Substitutions in a nanobody against an AlpA family phage regulatory protein

The target was an AlpA family phage regulatory protein from Acinetobacter: MDQVIDRNENVLTESIEEPEAHSTVHIKPFLLSYNTVCKLLDIERNALRNLMKRDNQFPTPLKMGTSRQAAVYFDREEIEAWYQGFKERCRGQNEKI

The starting nanobody, numbered sequentially like the target, was: QVQLQESGGGLVQAGGSLRLSCAASAASLDDYAVGWYRQAPGKERAAAAAANTKGRAYAADSVKGRFTISRDNAKNTVYLQMNSLKPEDTAVYYCAATNIYDPDDQYWGQGTQVTVSS

Predicted complex (target, then binder):
């Protein structure tokens, strides 16, 4: 029952074709390597590992390759959602009425 | 030190369904990303489906919409529900677990044969 299927599949791959473009979405990767997440957060690999251990809301990676050296990847939507939540927690402490 | 054992393979008619299980022992899967991989005769092993520890899952394009990976942490078990099976899904299916903190730390089961007859 909590074995949920792929949420990205349920989004239907296409939301809209219309706009605008702008579209930076078209060029962003859907899966982010460990190193890419480190760069986005401006931290080192050991710090990312420790963040995953201490923050139970931080996303975890998955592996699609078959070798031991194959890379692991984070889902971009999960990372973005975590970061939005992080920003709101920081702002909420200062921005509350 | 995760030990993985697959089961549930067998012979099935095209259009049928199977559910594969991968029971883990000797350690919990709580910190492991999981995946199902397959190797058809004469082909390289390739991913069929994978999941992180938070319920986000991916499936290869060839099986998308037909195969669903899931896990039951209480039973320390990973599943692959395979629907609408095709002869080209015939392969040995392997379960794998990869440590999310140390991706070189990876464990594999011995595989289970799935044969889909036309």
């Amino acid at each position: 029952m909590d074995q949920v299927i792929d949420r990205n599949e349920n989004v239907l791959t296409e939301s809209i074709e219309e706009p605008e473009a702008h579209s930076t979405v078209h060029i962003k990767p859907f899966l982010l390597s460990y190193n890419t997440v480190c760069k986005l957060l401006d931290i080192e690999r050991n710090a990312l590992r420790n963040l995953m251990k201490r923050d139970n809301q931080f996303p975890t990676p998955l592996k699609m390759g078959t070798s031991r050296q194959a890379a692991v990847y984070f889902d971009r939507e999960e990372i973005e959602a975590w970061y939005q939540g992080f920003k709101e927690r920081c702002r909420g402490q200062n921005e509350k009425i | 030190q995760v030990q993985l054992q697959e089961s549930g393979g067998g012979l099935v008619q095209a259009g049928g369904s199977l559910r594969l299980s991968c029971a883990a022992s000797a350690a919990s899967l709580d910190d492991y990303a999981v995946g199902w991989y397959r190797q058809a005769p004469g082909k390289e092993r390739a991913a069929a489906a994978a999941a992180n520890t938070k319920g986000r899952a991916y499936a290869a394009d060839s099986v998308k919409g037909r195969f669903t990976i899931s896990r039951d942490n209480a039973k320390n078990t990973v599943y692959l529900q395979m629907n609408s099976l095709k002869p080209e899904d015939t392969a040995v299916y392997y379960c794998a677990a990869t440590n999310i903190y140390d991706p070189d730390d990876q464990y594999w089961g011995q595989g289970t044969q799935v044969t889909v007859s036309s």

Nothing was measured: all structures and outcomes here were computed predictions.

The first mutant changed Arg56 to Lys in CDR2 and was predicted to bind more weakly than the starting design, which remained the reference. Arginine had rested against target Asp75 and Glu78 and formed salt bridges with Asp75 and Glu77. Lysine paired with Asp75 and Glu78, but the pose shifted and binder Asn52 lost its hydrogen bond to Glu78. Positive charge alone was apparently no substitute for arginine's broad guanidinium group.

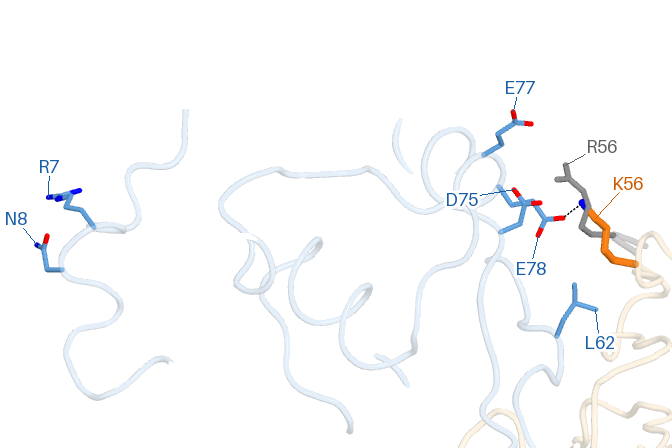
Arg56 to Lys, with the old side chain gray, the new one orange and target residues, including Asp75, Glu77 and Glu78, blue. The close-ups each come from a single predicted structure, whose polar contacts are dashed; the discussion ignores those that don't recur across predictions.

With Ala57 to Tyr in CDR2 and Ile100 to Thr in CDR3, predicted affinity fell sharply. Ala57 had made no consistent target contact, whereas Ile100 had packed against target Thr60 and Pro61. A smaller, polar threonine may have covered that patch poorly, but the mutant could not be placed reliably, and either substitution could have been responsible.

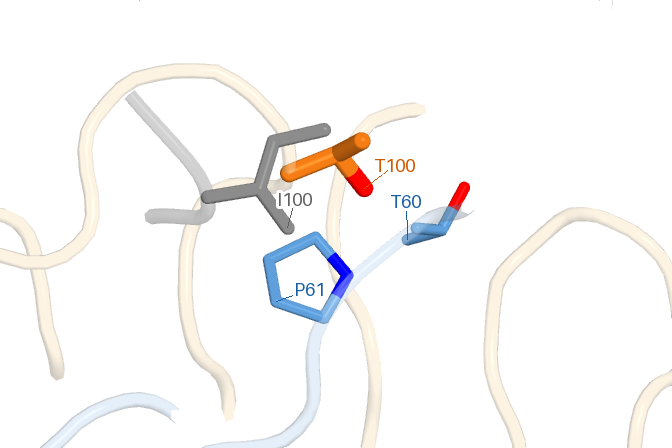
Ile100 to Thr beside target Thr60 and Pro61.

Tyr58 to Phe in CDR2 was computed to be unfavorable. Tyrosine had touched target Leu31, Leu62 and Asp75, hydrogen bonding to the aspartate. Phenylalanine lay against target Met64 instead, in a shifted pose, suggesting that the hydroxyl had helped position the ring.

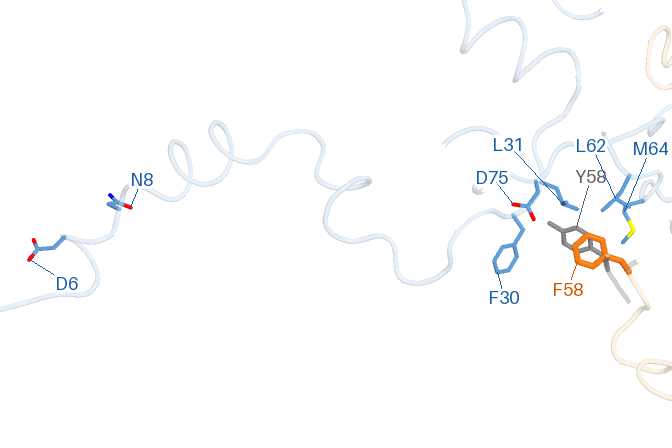
Tyr58 to Phe among target Leu31, Leu62, Met64 and Asp75.

Changing Pro103 to Tyr in CDR3 raised predicted affinity, and this mutant became the reference. Proline had contacted target Val72 and made a backbone hydrogen bond to target Lys63. Tyrosine lacked that bond in this model but reached target Tyr34 as well as Val72, while binder Thr53 and Gln106 gained packing against target Thr60 and Arg68, respectively. The broader contact plausibly accounted for the gain.

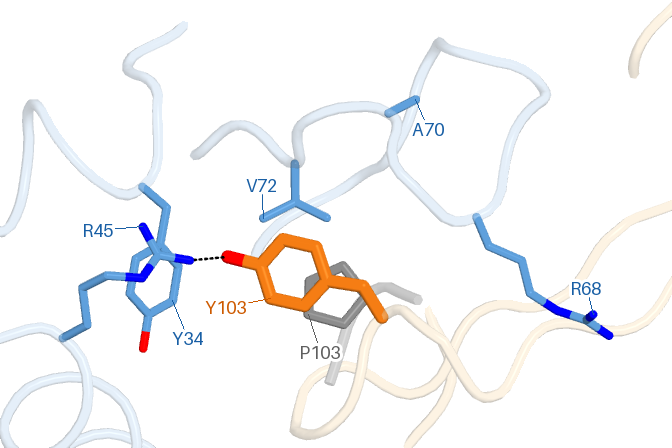
Pro103 to Tyr near target Tyr34, Arg68 and Val72.

The predicted effect of Thr98 to Leu in CDR3 was negative. Both side chains leaned on target Lys63. Elsewhere, binder Asn52 gained contact with target Leu62 and binder Thr53 lost packing against target Thr60, an exchange that did not clearly explain the decline.

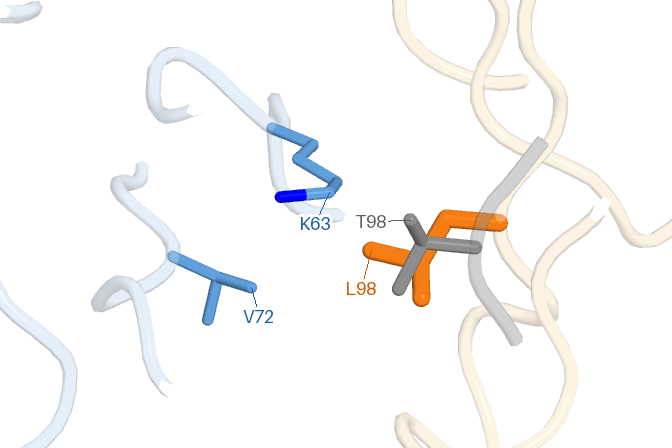
Thr98 to Leu with target Lys63 and Val72.

The Tyr103 to Gly mutant was predicted to bind more weakly. Glycine made a backbone hydrogen bond to target Lys63 but had no side chain to cover target Tyr34 and Val72, and binder Asp104 lost its backbone bond to target Arg68. Lost packing and a more flexible loop may both have contributed.

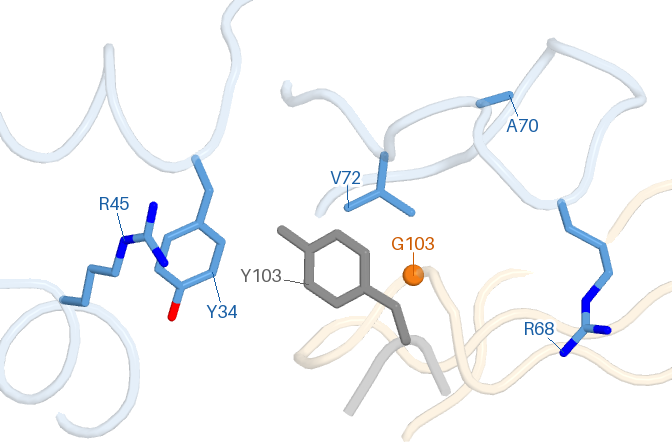
Tyr103 to Gly near target Tyr34, Arg68 and Val72.

Gln106 to Phe in CDR3 was computed to be favorable and joined Tyr103 in the reference. Glutamine had engaged only target Arg68. Phenylalanine kept that packing and the backbone hydrogen bond while extending across target Lys63, Thr66 and Ser67. Its flat ring probably suited this loop because lysine and arginine offer long nonpolar stems beneath their charged tips. In the binder framework, Tyr37 gained contact with target Gly65, while Arg45 lost contact with target Thr66.

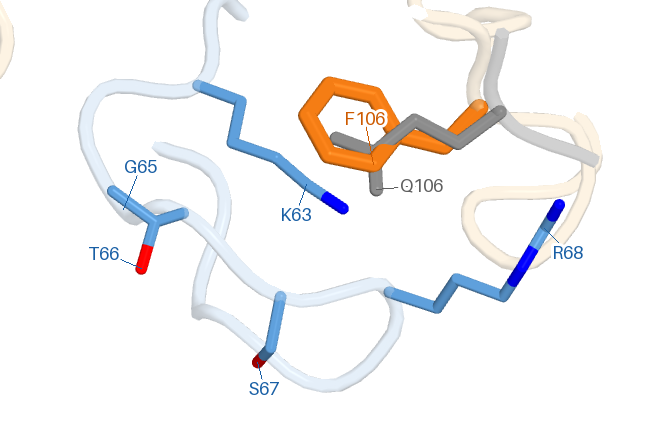
Gln106 to Phe along target Lys63, Thr66, Ser67 and Arg68.

Tyr58 to Lys in CDR2, combined with Asp104 to Thr in CDR3, had a strongly negative predicted effect. In the reference, Tyr58 lay against target Leu31 and the Asp104 backbone bonded to target Arg68. The mutant yielded no trustworthy complex. A charge beside leucine could have been costly, but its effect could not be separated from the change at 104.

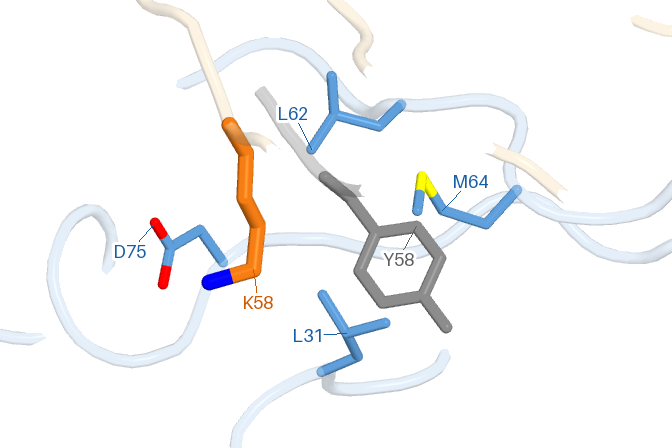
Tyr58 to Lys among target Leu31, Leu62, Met64 and Asp75.

After the substitution of Tyr101 to Met in CDR3, predicted affinity fell. Methionine preserved contact with Met52 and Lys53 on a target helix, though binder Phe106 lost its backbone bond to target Arg68. A rigid ring may have supported the binder loop better than a flexible chain touching the same residues.

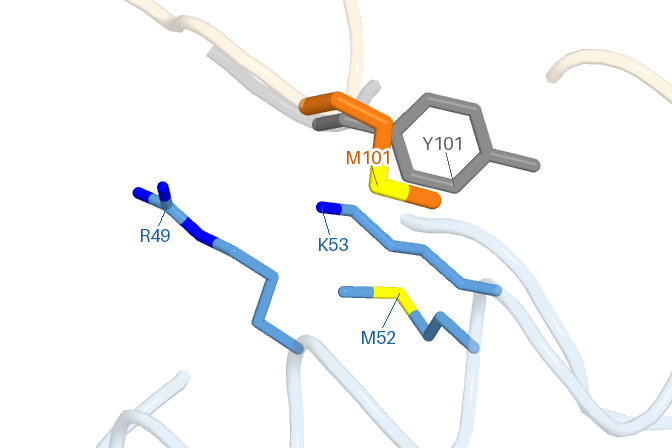
Tyr101 to Met beside target Arg49, Met52 and Lys53.

A mutant carrying Asn52 to Tyr in CDR2 and Asp104 to Glu in CDR3 was predicted to bind far more weakly. Asn52 had hydrogen bonded to the target's Thr60 backbone and to its Glu78, while Asp104 had bonded through its backbone to target Arg68. No dependable pose emerged. Tyrosine may have been unable to reproduce the asparagine's bonds, although the pair left the cause unresolved.

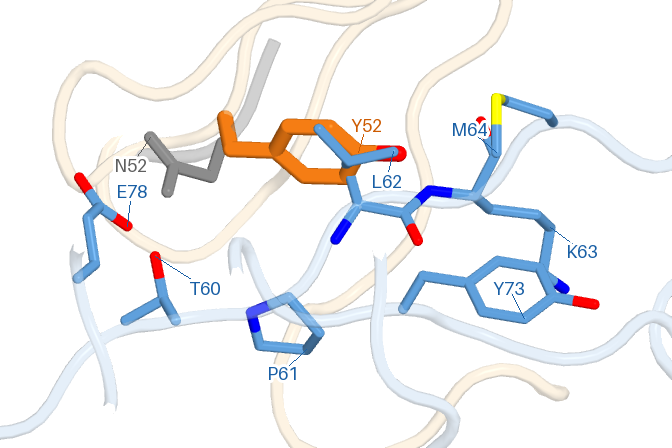
Asn52 to Tyr, laid onto the reference pose, near target Thr60, Leu62 and Glu78.

Reverting Tyr103 to Pro was computed to be highly unfavorable. In this reference, tyrosine contacted target Tyr34, Pro61 and Val72 and made a backbone bond to target Lys63. Proline retained only Tyr34. The nanobody also moved, and its Tyr37 lost contact with target Gly65 and Thr66, so the cost seemed to spread beyond the substituted site.

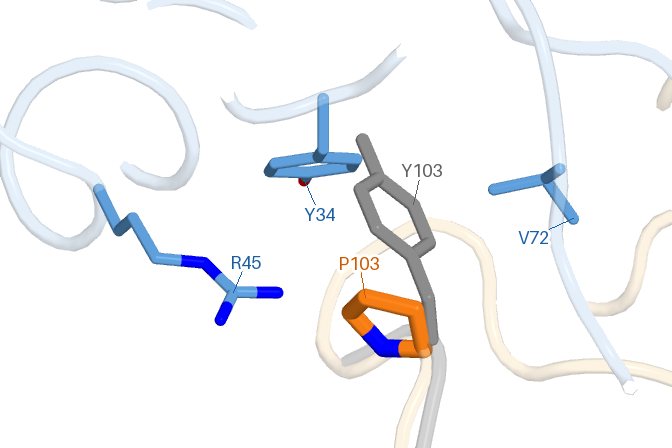
Tyr103 to Pro, with the old binder laid onto the new pose, near target Tyr34 and Val72.

Pairing Asn52 to Asp with Tyr58 to Phe in CDR2 made predicted affinity fall steeply. The mutant had no reliable placement to compare with the old contacts, those of Asn52 with target Thr60 and Glu78 and of Tyr58 with target Leu31. Aspartate lacks asparagine's hydrogen-donating amide and might have repelled Glu78, but Phe58 had already been computed to be unfavorable alone in the starting design and could have shared the blame.

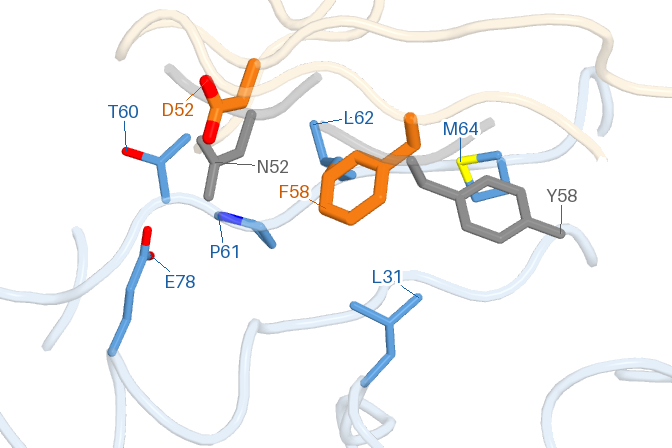
Asn52 to Asp and Tyr58 to Phe with target Leu31, Thr60, Leu62 and Glu78.

For Asn52 to Arg alone, the predicted effect was strongly negative. Where asparagine had bridged the target's Thr60 backbone and Glu78, arginine gave no credible complex. Its charge should have complemented the glutamate, so size and hydrogen bond geometry probably mattered more here.

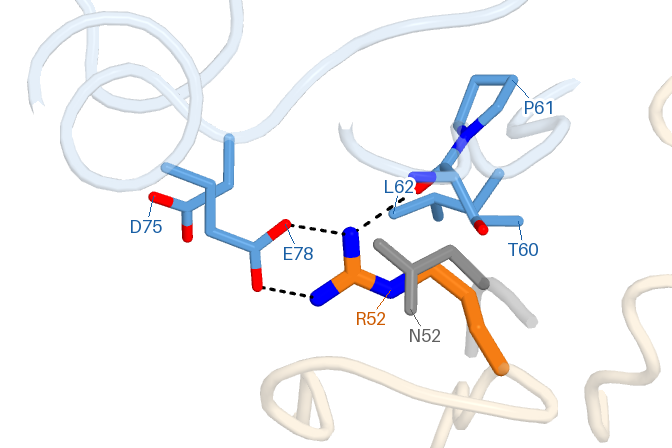
Asn52 to Arg near target Thr60, Asp75 and Glu78.

Ala50 to Asn in CDR2, together with Phe106 to Trp in CDR3, was computed to be very unfavorable. Alanine had only grazed target Leu62, Lys63 and Met64, and asparagine brushed the first two. In a shifted pose, tryptophan stayed on target Lys63 and Arg68 but lost Thr66, Ser67 and the backbone bond to Arg68. Added bulk at either position could have displaced the nanobody.

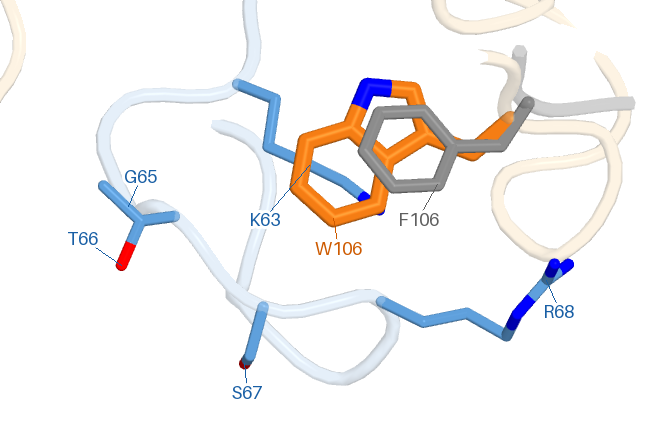
Phe106 to Trp along target Lys63, Thr66, Ser67 and Arg68.

A mutant combining Thr53 to Ser in CDR2 with Tyr103 to Pro in CDR3 was predicted to bind more tightly and became the reference. Serine kept threonine's backbone and side-chain hydrogen bonds to target Thr60, and neighboring binder Lys54 gained a bond to the backbone of target Phe58. Proline gave up target Tyr34 and Pro61 but held Val72 and the backbone bond to Lys63. Since Pro103 alone had sharply lowered predicted affinity in the same reference, Ser53 appeared to change how proline was accommodated. The contacts did not reveal how, and serine was never tried with Tyr103.

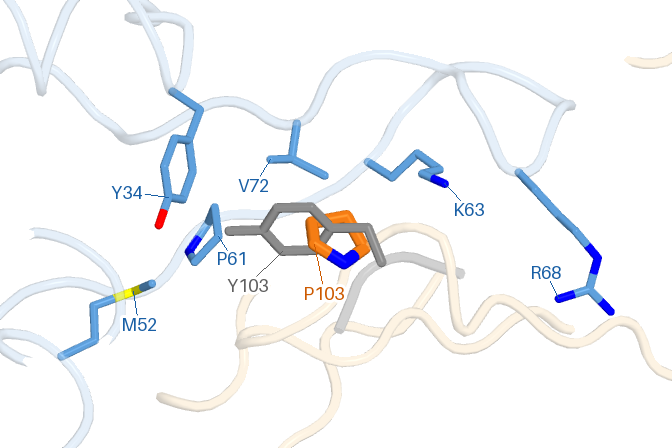
Tyr103 to Pro near target Tyr34, Pro61, Lys63 and Val72.

With Asn52 to Leu, predicted affinity fell by a wide margin. Asparagine had touched target Leu62 while bonding to the Thr60 backbone and Glu78, and the mutant's placement was uncertain. Leucine is similar in size but nonpolar, which pointed to the amide's hydrogen bonds as the important feature.

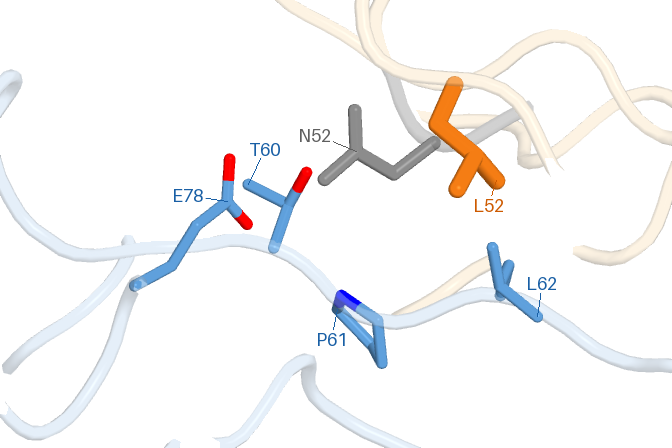
Asn52 to Leu, laid onto the reference pose, near target Thr60, Leu62 and Glu78.

The best design carried Thr53 to Ser and Gln106 to Phe, with position 103 back at proline, and was predicted to bind far more tightly than the start: QVQLQESGGGLVQAGGSLRLSCAASAASLDDYAVGWYRQAPGKERAAAAAANSKGRAYAADSVKGRFTISRDNAKNTVYLQMNSLKPEDTAVYYCAATNIYDPDDFYWGQGTQVTVSS

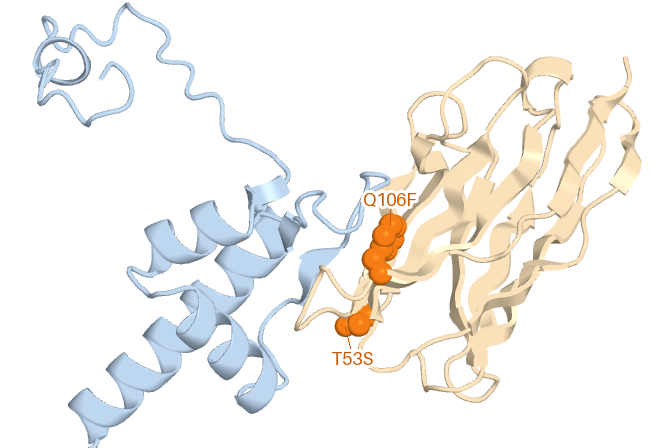
The final complex, with the target pale blue, the binder pale orange and the binder's Ser53 and Phe106 side chains as orange spheres.

Overall, the predictions favored a binder that held the target stretch from Thr60 to Arg68 with CDR2, CDR3 and framework Tyr37. In CDR2 they favored specific polar groups: the Asn52 amide between target Thr60 and Glu78, a small hydroxyl side chain at 53 against Thr60, Arg56 facing target Asp75 and Glu77, and Tyr58 with its hydroxyl intact. In CDR3 they favored rings, with Phe106 across the target loop from Lys63 to Arg68 and Tyr101 against target Met52 and Lys53. Position 103, beside target Val72, depended on context: tyrosine was preferred alongside Thr53, while proline did well with Ser53.

The predictions argued most consistently against replacing Asn52, since no such mutant gave a reliable pose. They also disfavored lysine at 56, phenylalanine at 58, leucine at 98, methionine at 101 and glycine at 103. Substitutions at 50, 57, 100 and 104, and tryptophan at 106, appeared only in pairs computed to be unfavorable, so their individual effects remained unknown.